# Editing a minibinder against an Actinomycetes short-chain dehydrogenase

The target was a short-chain dehydrogenase from Actinomycetes.

Target sequence: MRVLITGGAKELGRAFSEAVGAQGHRLVITGRDERALACAGRELTARGIDVETHVADLGDPHATPKLIESLGPVDVLVNNGALGGPVGPTWEVDENEWWRTFEVNLRGLAFATNAAIRTMTSGRIVNVVSNAGVHRWPLLSAYSVSKAAVLKLGENLAVELKHRPIAVLSYDPGMVDVGLMGRGCRTTPADDHGQRVARWAKSQREQGRFTPVEQSARVLARIVDGEFDDRSGGLVTADD

Starting binder sequence: SSDESEEELSEAVDKFEEDPASEENFDEMIEAFQKFAEELDNEEAFEVFIVLLNIYAEKMEEADE

In silico complex, binder last:
């Protein structure tokens, strides 16, 4: 199958690309970082994976739809690309950064999904959500609200697509520790703050229970293969 | 290098882990997080948030078991 993964070059998206590619699918991966995409493409190809890379910014409402139109039909769209957004009390954060989070996490996802559905004969849409059962954690309202909106969109699309052979699944990959230094090809952190955060996170991560990244990626790959199509409109988790 | 806000966050996390049912411990952890995040860009602050969320979620799961 041809599988398009947004944000597939780095971190959790890179683990998804590796797992899906290892099953013999043709990958298309997108992101906004041209160097990271080129490096990911080389590394995935070196593993024997059939992969194409394309620079597309989800914040540009036309970039991913145009790419999908030019590629022709894809069998699976994995909507993984996202921003964390600004951190702080909702009324104190930069409103443009707050809204930009929606432009990427919701509008970018929705417009890519629309373009894929217009040409998809059969297959599935997979929306990577943050833990929908995430507790009452404050200070990230743009992120949290955008992910809740994506969940509702998946529910609606599944009903609207009930007479077409297209499943729509939300996927909670769990609390995955991909390491704050990143997974796959990365640029060196530019300043002391990035290195300080990485050291702090490393010192803390043994205190939490993280979903193993390989487990999260294996469940995603099973979704890509169609194992959960009978749950269209629903939520799959890394424990499934 | 020693940083007061980073140390305050680590201490607040330890205190929260000792008594995760305490609303005061949670509130102090959130305040310490917000103070540390003032020194960070959005991506760095989000990565700190993910670590804290994982710790929080685990303690809430332990309380339910």
């Amino acid at each position: 199958m041809r599988v398009l993964i947004t944000g597939g070059a780095k971190e959790l998206g890179r683990a998804f690309s590796e797992a899906v590619g290892a099953q013999g699918h043709r990958l298309v991966i997108t992101g906004r970082d041209e160097r990271a995409l080129a490096c990911a493409g080389r590394e995935l190809t070196a593993r024997g994976i059939d992969v194409e890379t394309h620079v597309a910014d989800l914040g540009d409402p036309h970039a991913t739809p145009k790419l999908i139109e030019s590629l022709g039909p894809v069998d699976v769209l994995v909507n993984n690309g996202a921003l964390g957004g600004p951190v702080g009390p909702t009324w104190e954060v930069d409103e443009n950064e707050w809204w930009r989070t929606f432009e990427v996490n919701l509008r970018g996802l929705a417009f890519a999904t629309n373009a894929a559905i217009r040409t998809m004969t059969s297959g599935r849409i997979v929306n990577v959500v943050s833990n929908a059962g995430v507790h009452r954690w404050p200070l990230l309202s743009a992120y949290s609200v955008s992910k809740a909106a994506v969940l509702k969109l998946g529910e609606n699309l599944a009903v609207e697509l009930k007479h077409r052979p297209i499943a729509v699944l939300s996927y909670d990959p769990g609390m995955v520790d991909v390491g704050l230094m990143g997974r796959g090809c990365r640029t060196t952190p530019a300043d002391d703050h990035g290195q300080r955060v990485a050291r702090w996170a490393k010192s803390q991560r043994e205190q939490g229970r993280f979903t193993p990244v390989e487990q999260s990626a294996r469940v995603l790959a099973r979704i890509v293969d169609g194992e959960f199509d009978d749950r269209s409109g629903g939520l799959v988790t890394a424990d499934d | 290098s020693s940083d007061e806000s980073e140390e305050e966050l680590s201490e607040a996390v330890d205190k929260f882990e000792e008594d995760p049912a305490s609303e005061e411990n949670f509130d102090e952890m959130i305040e310490a997080f917000q103070k540390f995040a003032e020194e960070l860009d959005n991506e760095e602050a989000f990565e700190v948030f993910i670590v804290l969320l994982n710790i929080y979620a685990e303690k809430m799961e332990e309380a339910d078991e």

Every structure and every effect on binding described here came from computation, not experiment.

## Step 1: Asn42Asp and Glu62Asp

In the variant with Asn42Asp and Glu62Asp, the predicted interaction with the target was roughly preserved. On the binder's third helix, Asn42 had rested against target Pro86 and hydrogen-bonded to Glu97, whereas Asp42 only grazed the surface. Asp62 gained a salt bridge to target Arg209, possibly offsetting that loss. The starting design remained the running best.

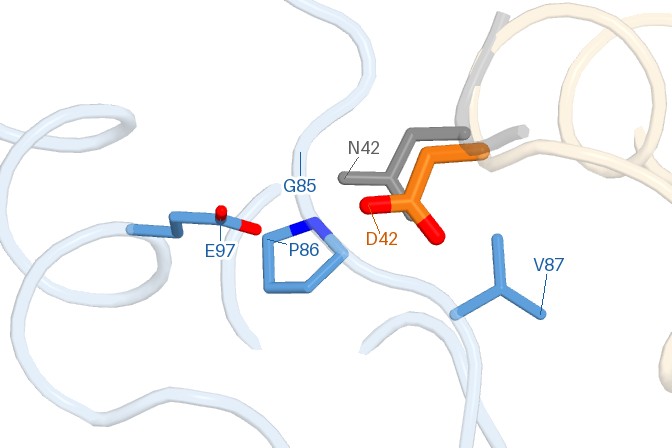
Asn42Asp, with the old side chain in gray, the new one in orange, and target Gly85, Pro86, Val87 and Glu97 in blue. Throughout, dashed lines are the polar contacts of just the one model drawn; the text follows the consensus of the predictions, so the two can differ.

## Step 2: Phe46Gln

The Phe46Gln variant and the running best were predicted to bind about equally, so the edit was dropped. On helix 3, Phe46 had lain against target Gly84, Leu140 and Tyr143. Glutamine touched Gly84 and Val87 and hydrogen-bonded to the Gly85 backbone, apparently a fair trade for the ring's packing.

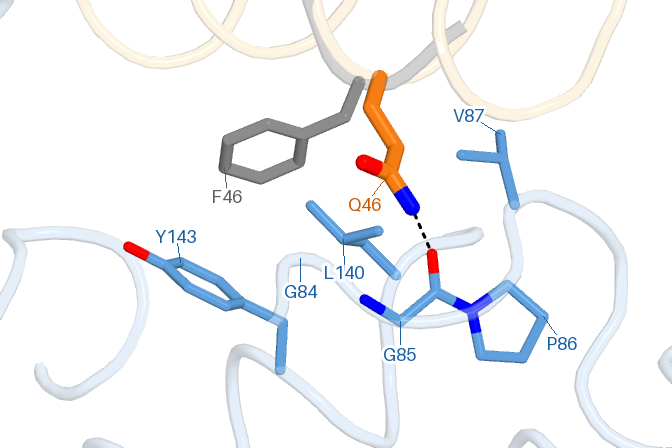
Phe46Gln beside target Gly84, Gly85, Val87, Leu140 and Tyr143.

## Step 3: Val51Leu

Val51Leu was predicted to leave binding essentially unchanged. This helix 3 position still met target Trp200 and Ala201 and exchanged Gln204 for Phe210, suggesting room for either aliphatic side chain. Valine stayed.

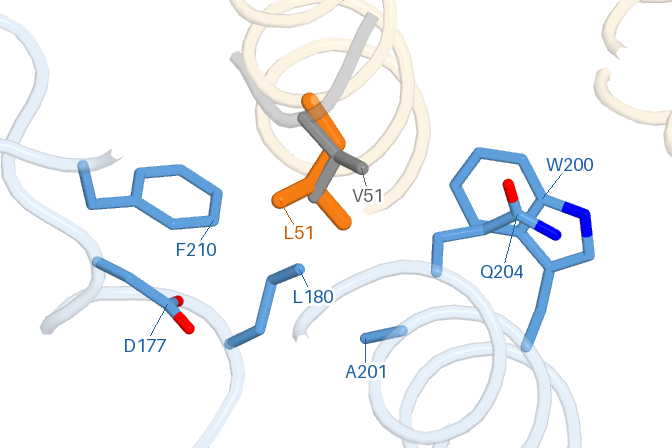
Val51Leu among target Trp200, Ala201, Gln204 and Phe210.

## Step 4: Phe36Trp, Val48Met, Phe49Gln and Tyr56Ile

Predicted affinity after Phe36Trp, Val48Met, Phe49Gln and Tyr56Ile stood below that of the running best, and the set was discarded. Binder Phe36, on helix 2, had contacted target Arg196. On helix 3, Val48 had met target Trp200, Phe49 had met Trp137 and Leu140, and Tyr56 had met His135 and Trp137. Polar glutamine may have suited its greasy surroundings poorly, but the variant could not be placed reliably, leaving the cause open.

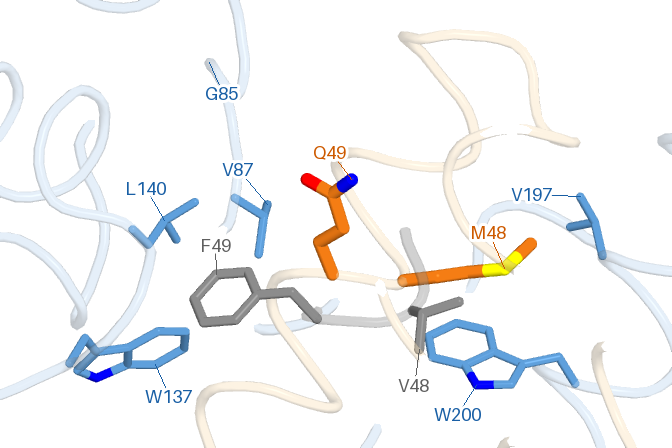
Phe49Gln and Val48Met with target Trp137, Leu140, Val197 and Trp200.

## Step 5: Asp14Met

In the Asp14Met variant, the modelled interaction was about as strong as before. Asp14, on helix 1, had only brushed target Gln207, and methionine found no lasting partner. The edit was not kept.

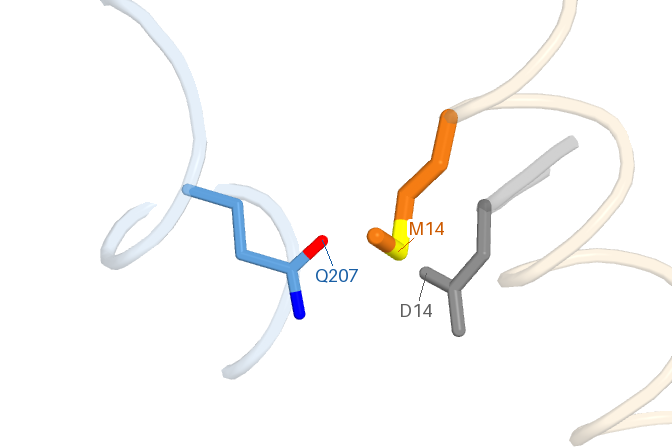
Asp14Met near target Gln207.

## Step 6: Glu39Ala, Phe46Glu, Glu62Lys and Glu65Leu

Against the running best, the variant with Glu39Ala, Phe46Glu, Glu62Lys and Glu65Leu was predicted to bind more weakly. Alanine removed the charge that had paired the binder's loop residue Glu39 with target Arg196, while glutamate put a charge where Phe46 had met target Leu140 and Tyr143. Binder positions 62 and 65 had lacked stable contacts. Without a trustworthy model of the complex, no single edit could be blamed, and all were dropped.

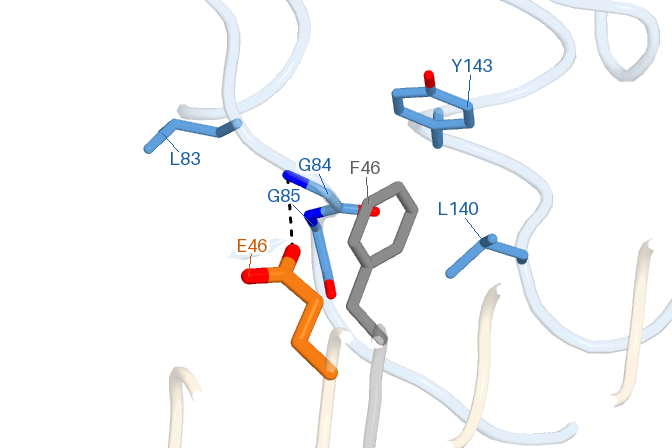
Phe46Glu with target Gly84, Gly85, Leu140 and Tyr143.

## Step 7: Ser10Asn and Phe49Leu

Together, Ser10Asn and Phe49Leu were predicted to strengthen binding greatly. On helix 1, Asn10 kept serine's hydrogen bond to target Trp200. Leu49 retained target Trp137 and Leu140 and added Leu139, so a smaller, branched side chain may have fitted this hydrophobic loop better. Elsewhere, binder Glu17 gained a salt bridge to target Arg209, while binder Glu6 lost its bridge to Arg196. Neither edit was tested alone, and both entered the running best.

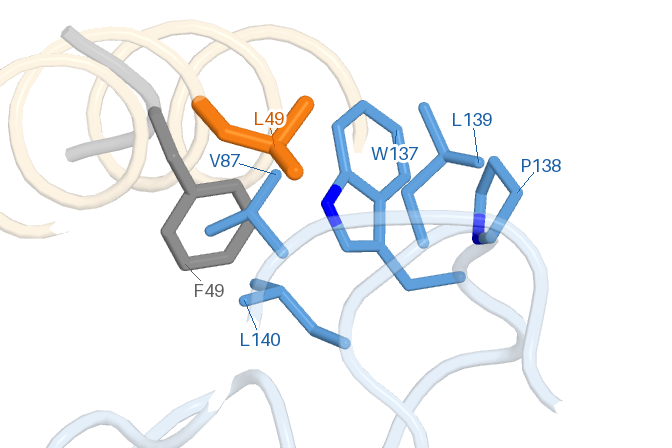
Phe49Leu against target Trp137, Leu139 and Leu140.

## Step 8: Glu44Val, Ala45Tyr, Leu53Trp and Glu58Asp

Computed affinity after Glu44Val, Ala45Tyr, Leu53Trp and Glu58Asp fell far below that of the running best, and these helix 3 edits were dropped. Glu44 had hydrogen-bonded to the backbone of target Gly194, and Glu58 had skimmed target Arg209. Ala45 had sat against target Val87, and Leu53 against Asn131, Ala132 and Trp137. Large rings may have crowded those sites, though no dependable bound structure emerged to confirm it.

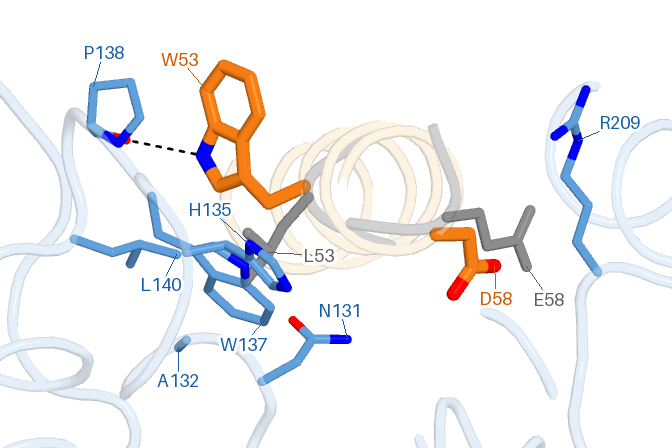
Leu53Trp and Glu58Asp with target Asn131, Ala132, Trp137 and Arg209.

## Step 9: Glu61Lys

In the Glu61Lys variant, the computed interaction was largely preserved. Late in helix 3, Glu61 had made only glancing contact with target His135, and lysine held on to nothing, so there was probably little to lose. The running best stood.

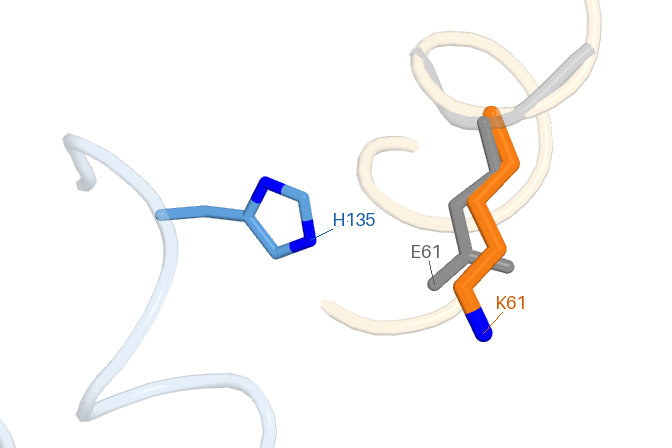
Glu61Lys near target His135.

## Step 10: Ser2Asp, Glu39Asp, Phe46Thr and Ala57Ser

The variant with Ser2Asp, Glu39Asp, Phe46Thr and Ala57Ser was expected to bind more weakly than the running best. Asp2, on helix 1, gained a salt bridge to target Arg196, and Ser57, on helix 3, a hydrogen bond to target Trp137. However, Asp39 lost the backbone hydrogen bond to target His193, and Thr46 reached only target Gly84, giving up Leu140 and Tyr143. The losses presumably outweighed the gains, and nothing was kept.

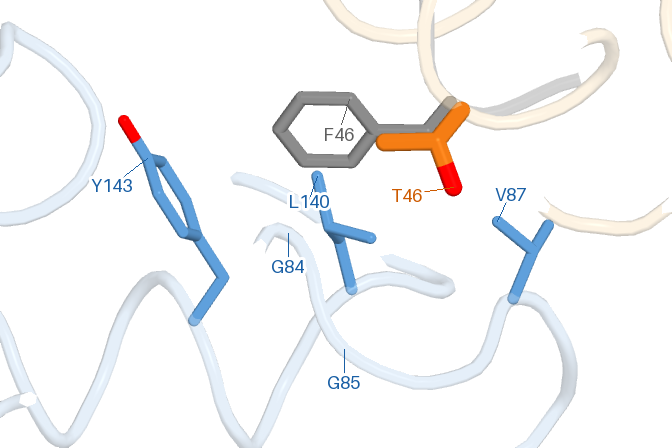
Phe46Thr with target Gly84, Leu140 and Tyr143.

## Step 11: Ile50Phe

Ile50Phe was predicted to strengthen binding. In the middle of helix 3, isoleucine had touched target Tyr143 and Met175. Phenylalanine kept both and reached Trp137 and Leu180, suggesting that the ring filled spare room in an aromatic, hydrophobic pocket. Binder Phe26, Ile30 and Leu49 lost contact with target Trp137 as Phe50 gained it. The edit joined the running best.

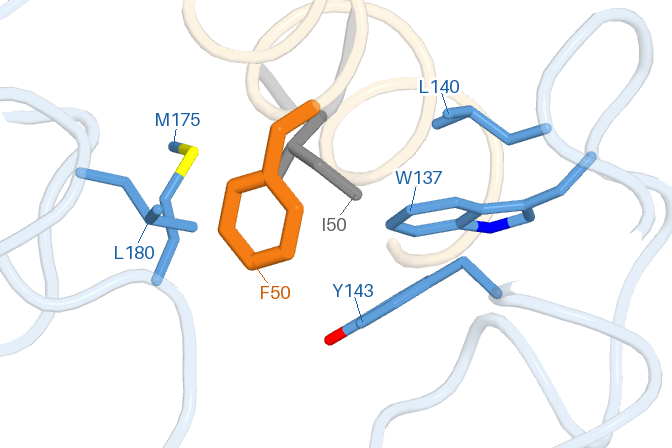
Ile50Phe among target Trp137, Tyr143, Met175 and Leu180.

## Step 12: Asn42Leu and Ala57Thr

Modelled affinity after Asn42Leu and Ala57Thr stood far below that of the running best. By now, binder Asn42 was hydrogen-bonding to the backbone of target Gly85 and Val87, which leucine's side chain could not do. Thr57 gained a hydrogen bond to target Trp137 but lost Asn131, and binder Glu23 and Tyr56 lost polar links to target Arg136. Either edit could have been responsible, and both were dropped.

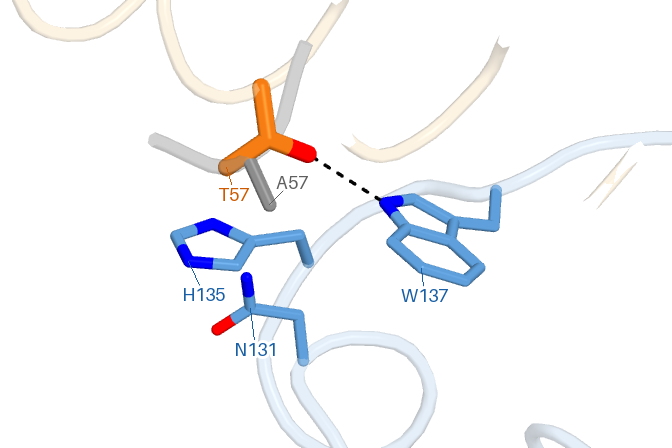
Ala57Thr beside target Asn131, His135 and Trp137.

## Step 13: Phe33Ile

In the Phe33Ile variant, the predicted interaction was greatly weakened. From helix 2, Phe33 had pressed against target Val87 and Leu139, whereas isoleucine made no persistent contact. Hydrophobicity alone seemed insufficient without the ring's reach, and phenylalanine stayed.

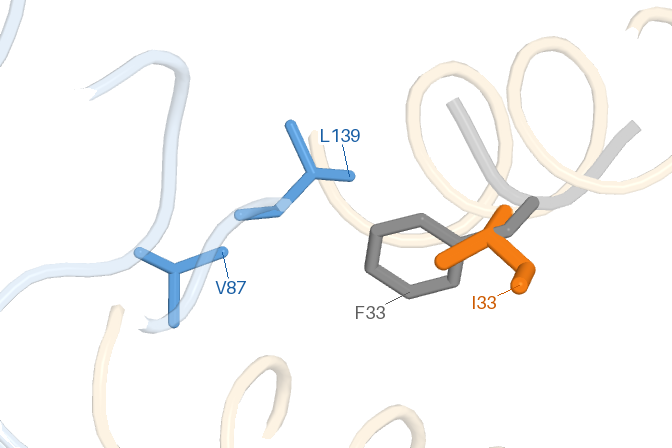
Phe33Ile with target Val87 and Leu139.

## Step 14: Phe26Asp and Asn54Met

Compared with the running best, the variant with Phe26Asp and Asn54Met was predicted to bind far more weakly. On helix 2, Asp26 gave up the ring's contacts with target Arg136 and Pro138. On helix 3, Met54 still touched target Asn131 but lost asparagine's hydrogen bond to it. Both losses plausibly mattered, and neither edit was kept.

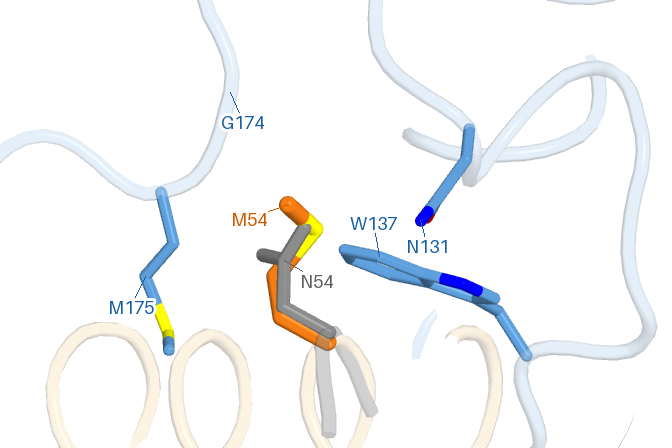
Asn54Met among target Asn131, Trp137, Gly174 and Met175.

## Step 15: Glu6Asp and Asn42Ile

Glu6Asp with Asn42Ile was predicted to weaken binding sharply, and the pair was discarded. On helix 1, Asp6 traded contact with target Trp200 for a salt bridge to Arg196. Ile42, like leucine earlier, lost the hydrogen bonds to target Gly85 and Val87. Since aspartate had been tolerated with little contact, the position may prefer polar residues, though it was never edited alone.

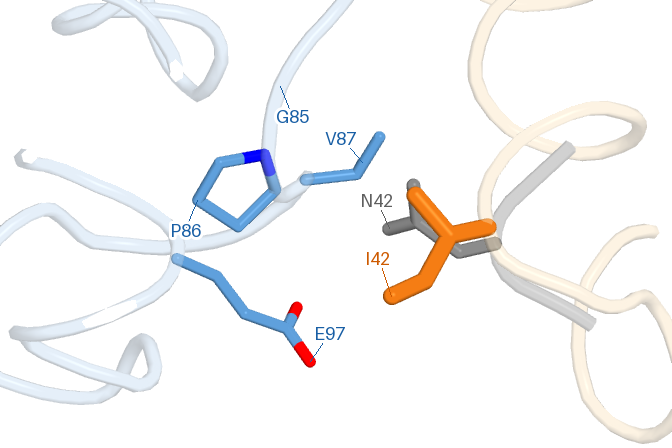
Asn42Ile near target Gly85, Pro86, Val87 and Glu97.

## Step 16: Glu39Asp, Phe46Arg, Glu47Phe and Glu61Asp

Predicted affinity after Glu39Asp, Phe46Arg, Glu47Phe and Glu61Asp stood above that of the running best. On helix 3, Glu47 had held a charge against nonpolar target Leu180, Met181 and Val197. Phe47 met Val197, Ala201 and Phe210, probably a better chemical match.

Arg46 lost target Tyr143 and Leu180 but kept Gly84, Val87 and Leu140, and it hydrogen-bonded to the Gly85 backbone in place of binder Asn42. Asp39 added a salt bridge to target Arg196, while Asp61 preserved a hydrogen bond that Glu61 had by then formed with target His135. All four edits were carried forward, their separate contributions unknown.

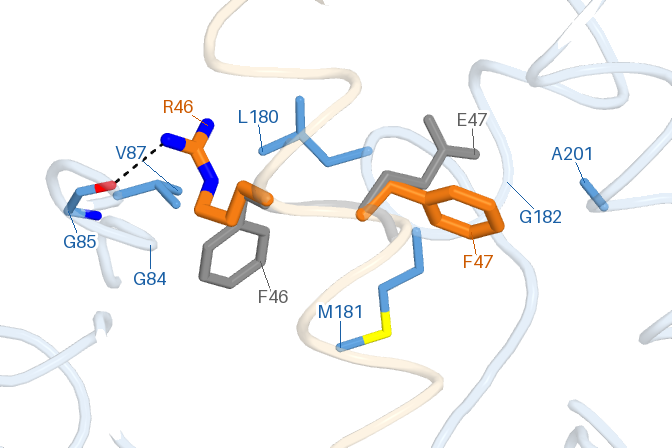
Glu47Phe and Phe46Arg with target Gly84, Gly85, Val87, Leu180, Met181 and Ala201.

## Step 17: Glu6Ile, Phe47Tyr, Val48Phe and Phe50Leu

In the variant with Glu6Ile, Phe47Tyr, Val48Phe and Phe50Leu, the modelled interaction was much weaker. Ile6 lost the salt bridge to target Arg199 and the contact with Trp200. Tyr47 hydrogen-bonded to target Asp177 but left Val197, while Phe48 kept valine's partners. Leu50 no longer reached target Tyr143, consistent with a preference for a ring there, although the blame could not be divided. The running best was retained.

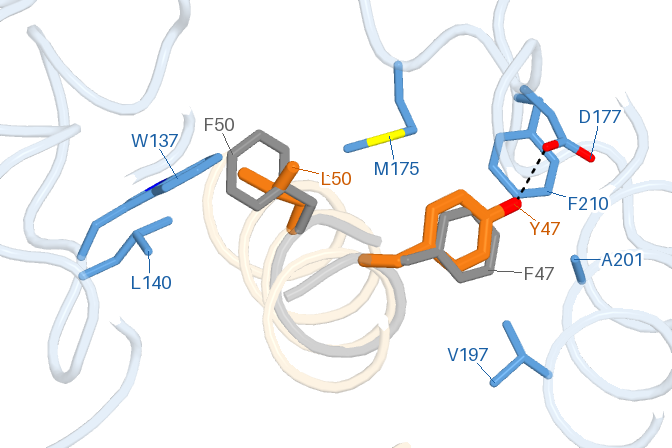
Phe47Tyr and Phe50Leu with target Trp137, Leu140, Met175, Asp177, Val197 and Phe210.

## The resulting design

The best design overall came from step 16 and was predicted to bind far more strongly than the start. It carried Ser10Asn, Glu39Asp, Phe46Arg, Glu47Phe, Phe49Leu, Ile50Phe and Glu61Asp.

Final binder sequence: SSDESEEELNEAVDKFEEDPASEENFDEMIEAFQKFAEDLDNEEARFVLFVLLNIYAEKMDEADE

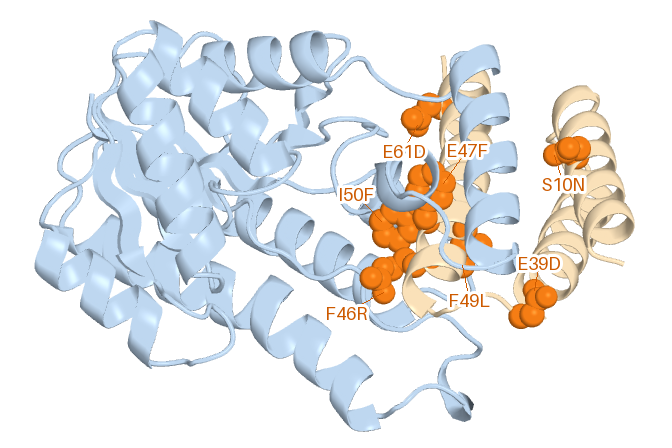
The whole final complex, with the target in pale blue, the binder in pale orange and the side chains that differ from the start as orange spheres.

## What this target wants from a binder

The predictions favored a hydrophobic face on helix 3, supported by helix 2. The clearest evidence, from single edits, was for phenylalanine at binder position 33, against target Val87 and Leu139, and at 50, among target Trp137, Tyr143 and Met175. Grouped edits suggested leucine at 49, beside target Leu139 and Leu140, and phenylalanine at 47, beside target Val197 and Phe210. Position 51 accepted valine or leucine against target Trp200.

Binder position 46 appeared to suit either a ring or a long hydrogen-bond donor reaching the backbone of target Gly85. Around the core, the favored design paired binder Asn10 with target Trp200, Asp39 with target Arg196, Asn54 with target Asn131, and Asp61 with target His135.

The predictions argued most directly against shortening binder Phe33 to isoleucine. Less certainly, because the edits came in groups, they disfavored aliphatic residues at 42, glutamate or threonine at 46, aspartate at 26, methionine at 54, glutamine at 49, and bulky rings at 45 and 53. An added salt bridge or hydrogen bond did not ensure better predicted binding when packing was lost along the way.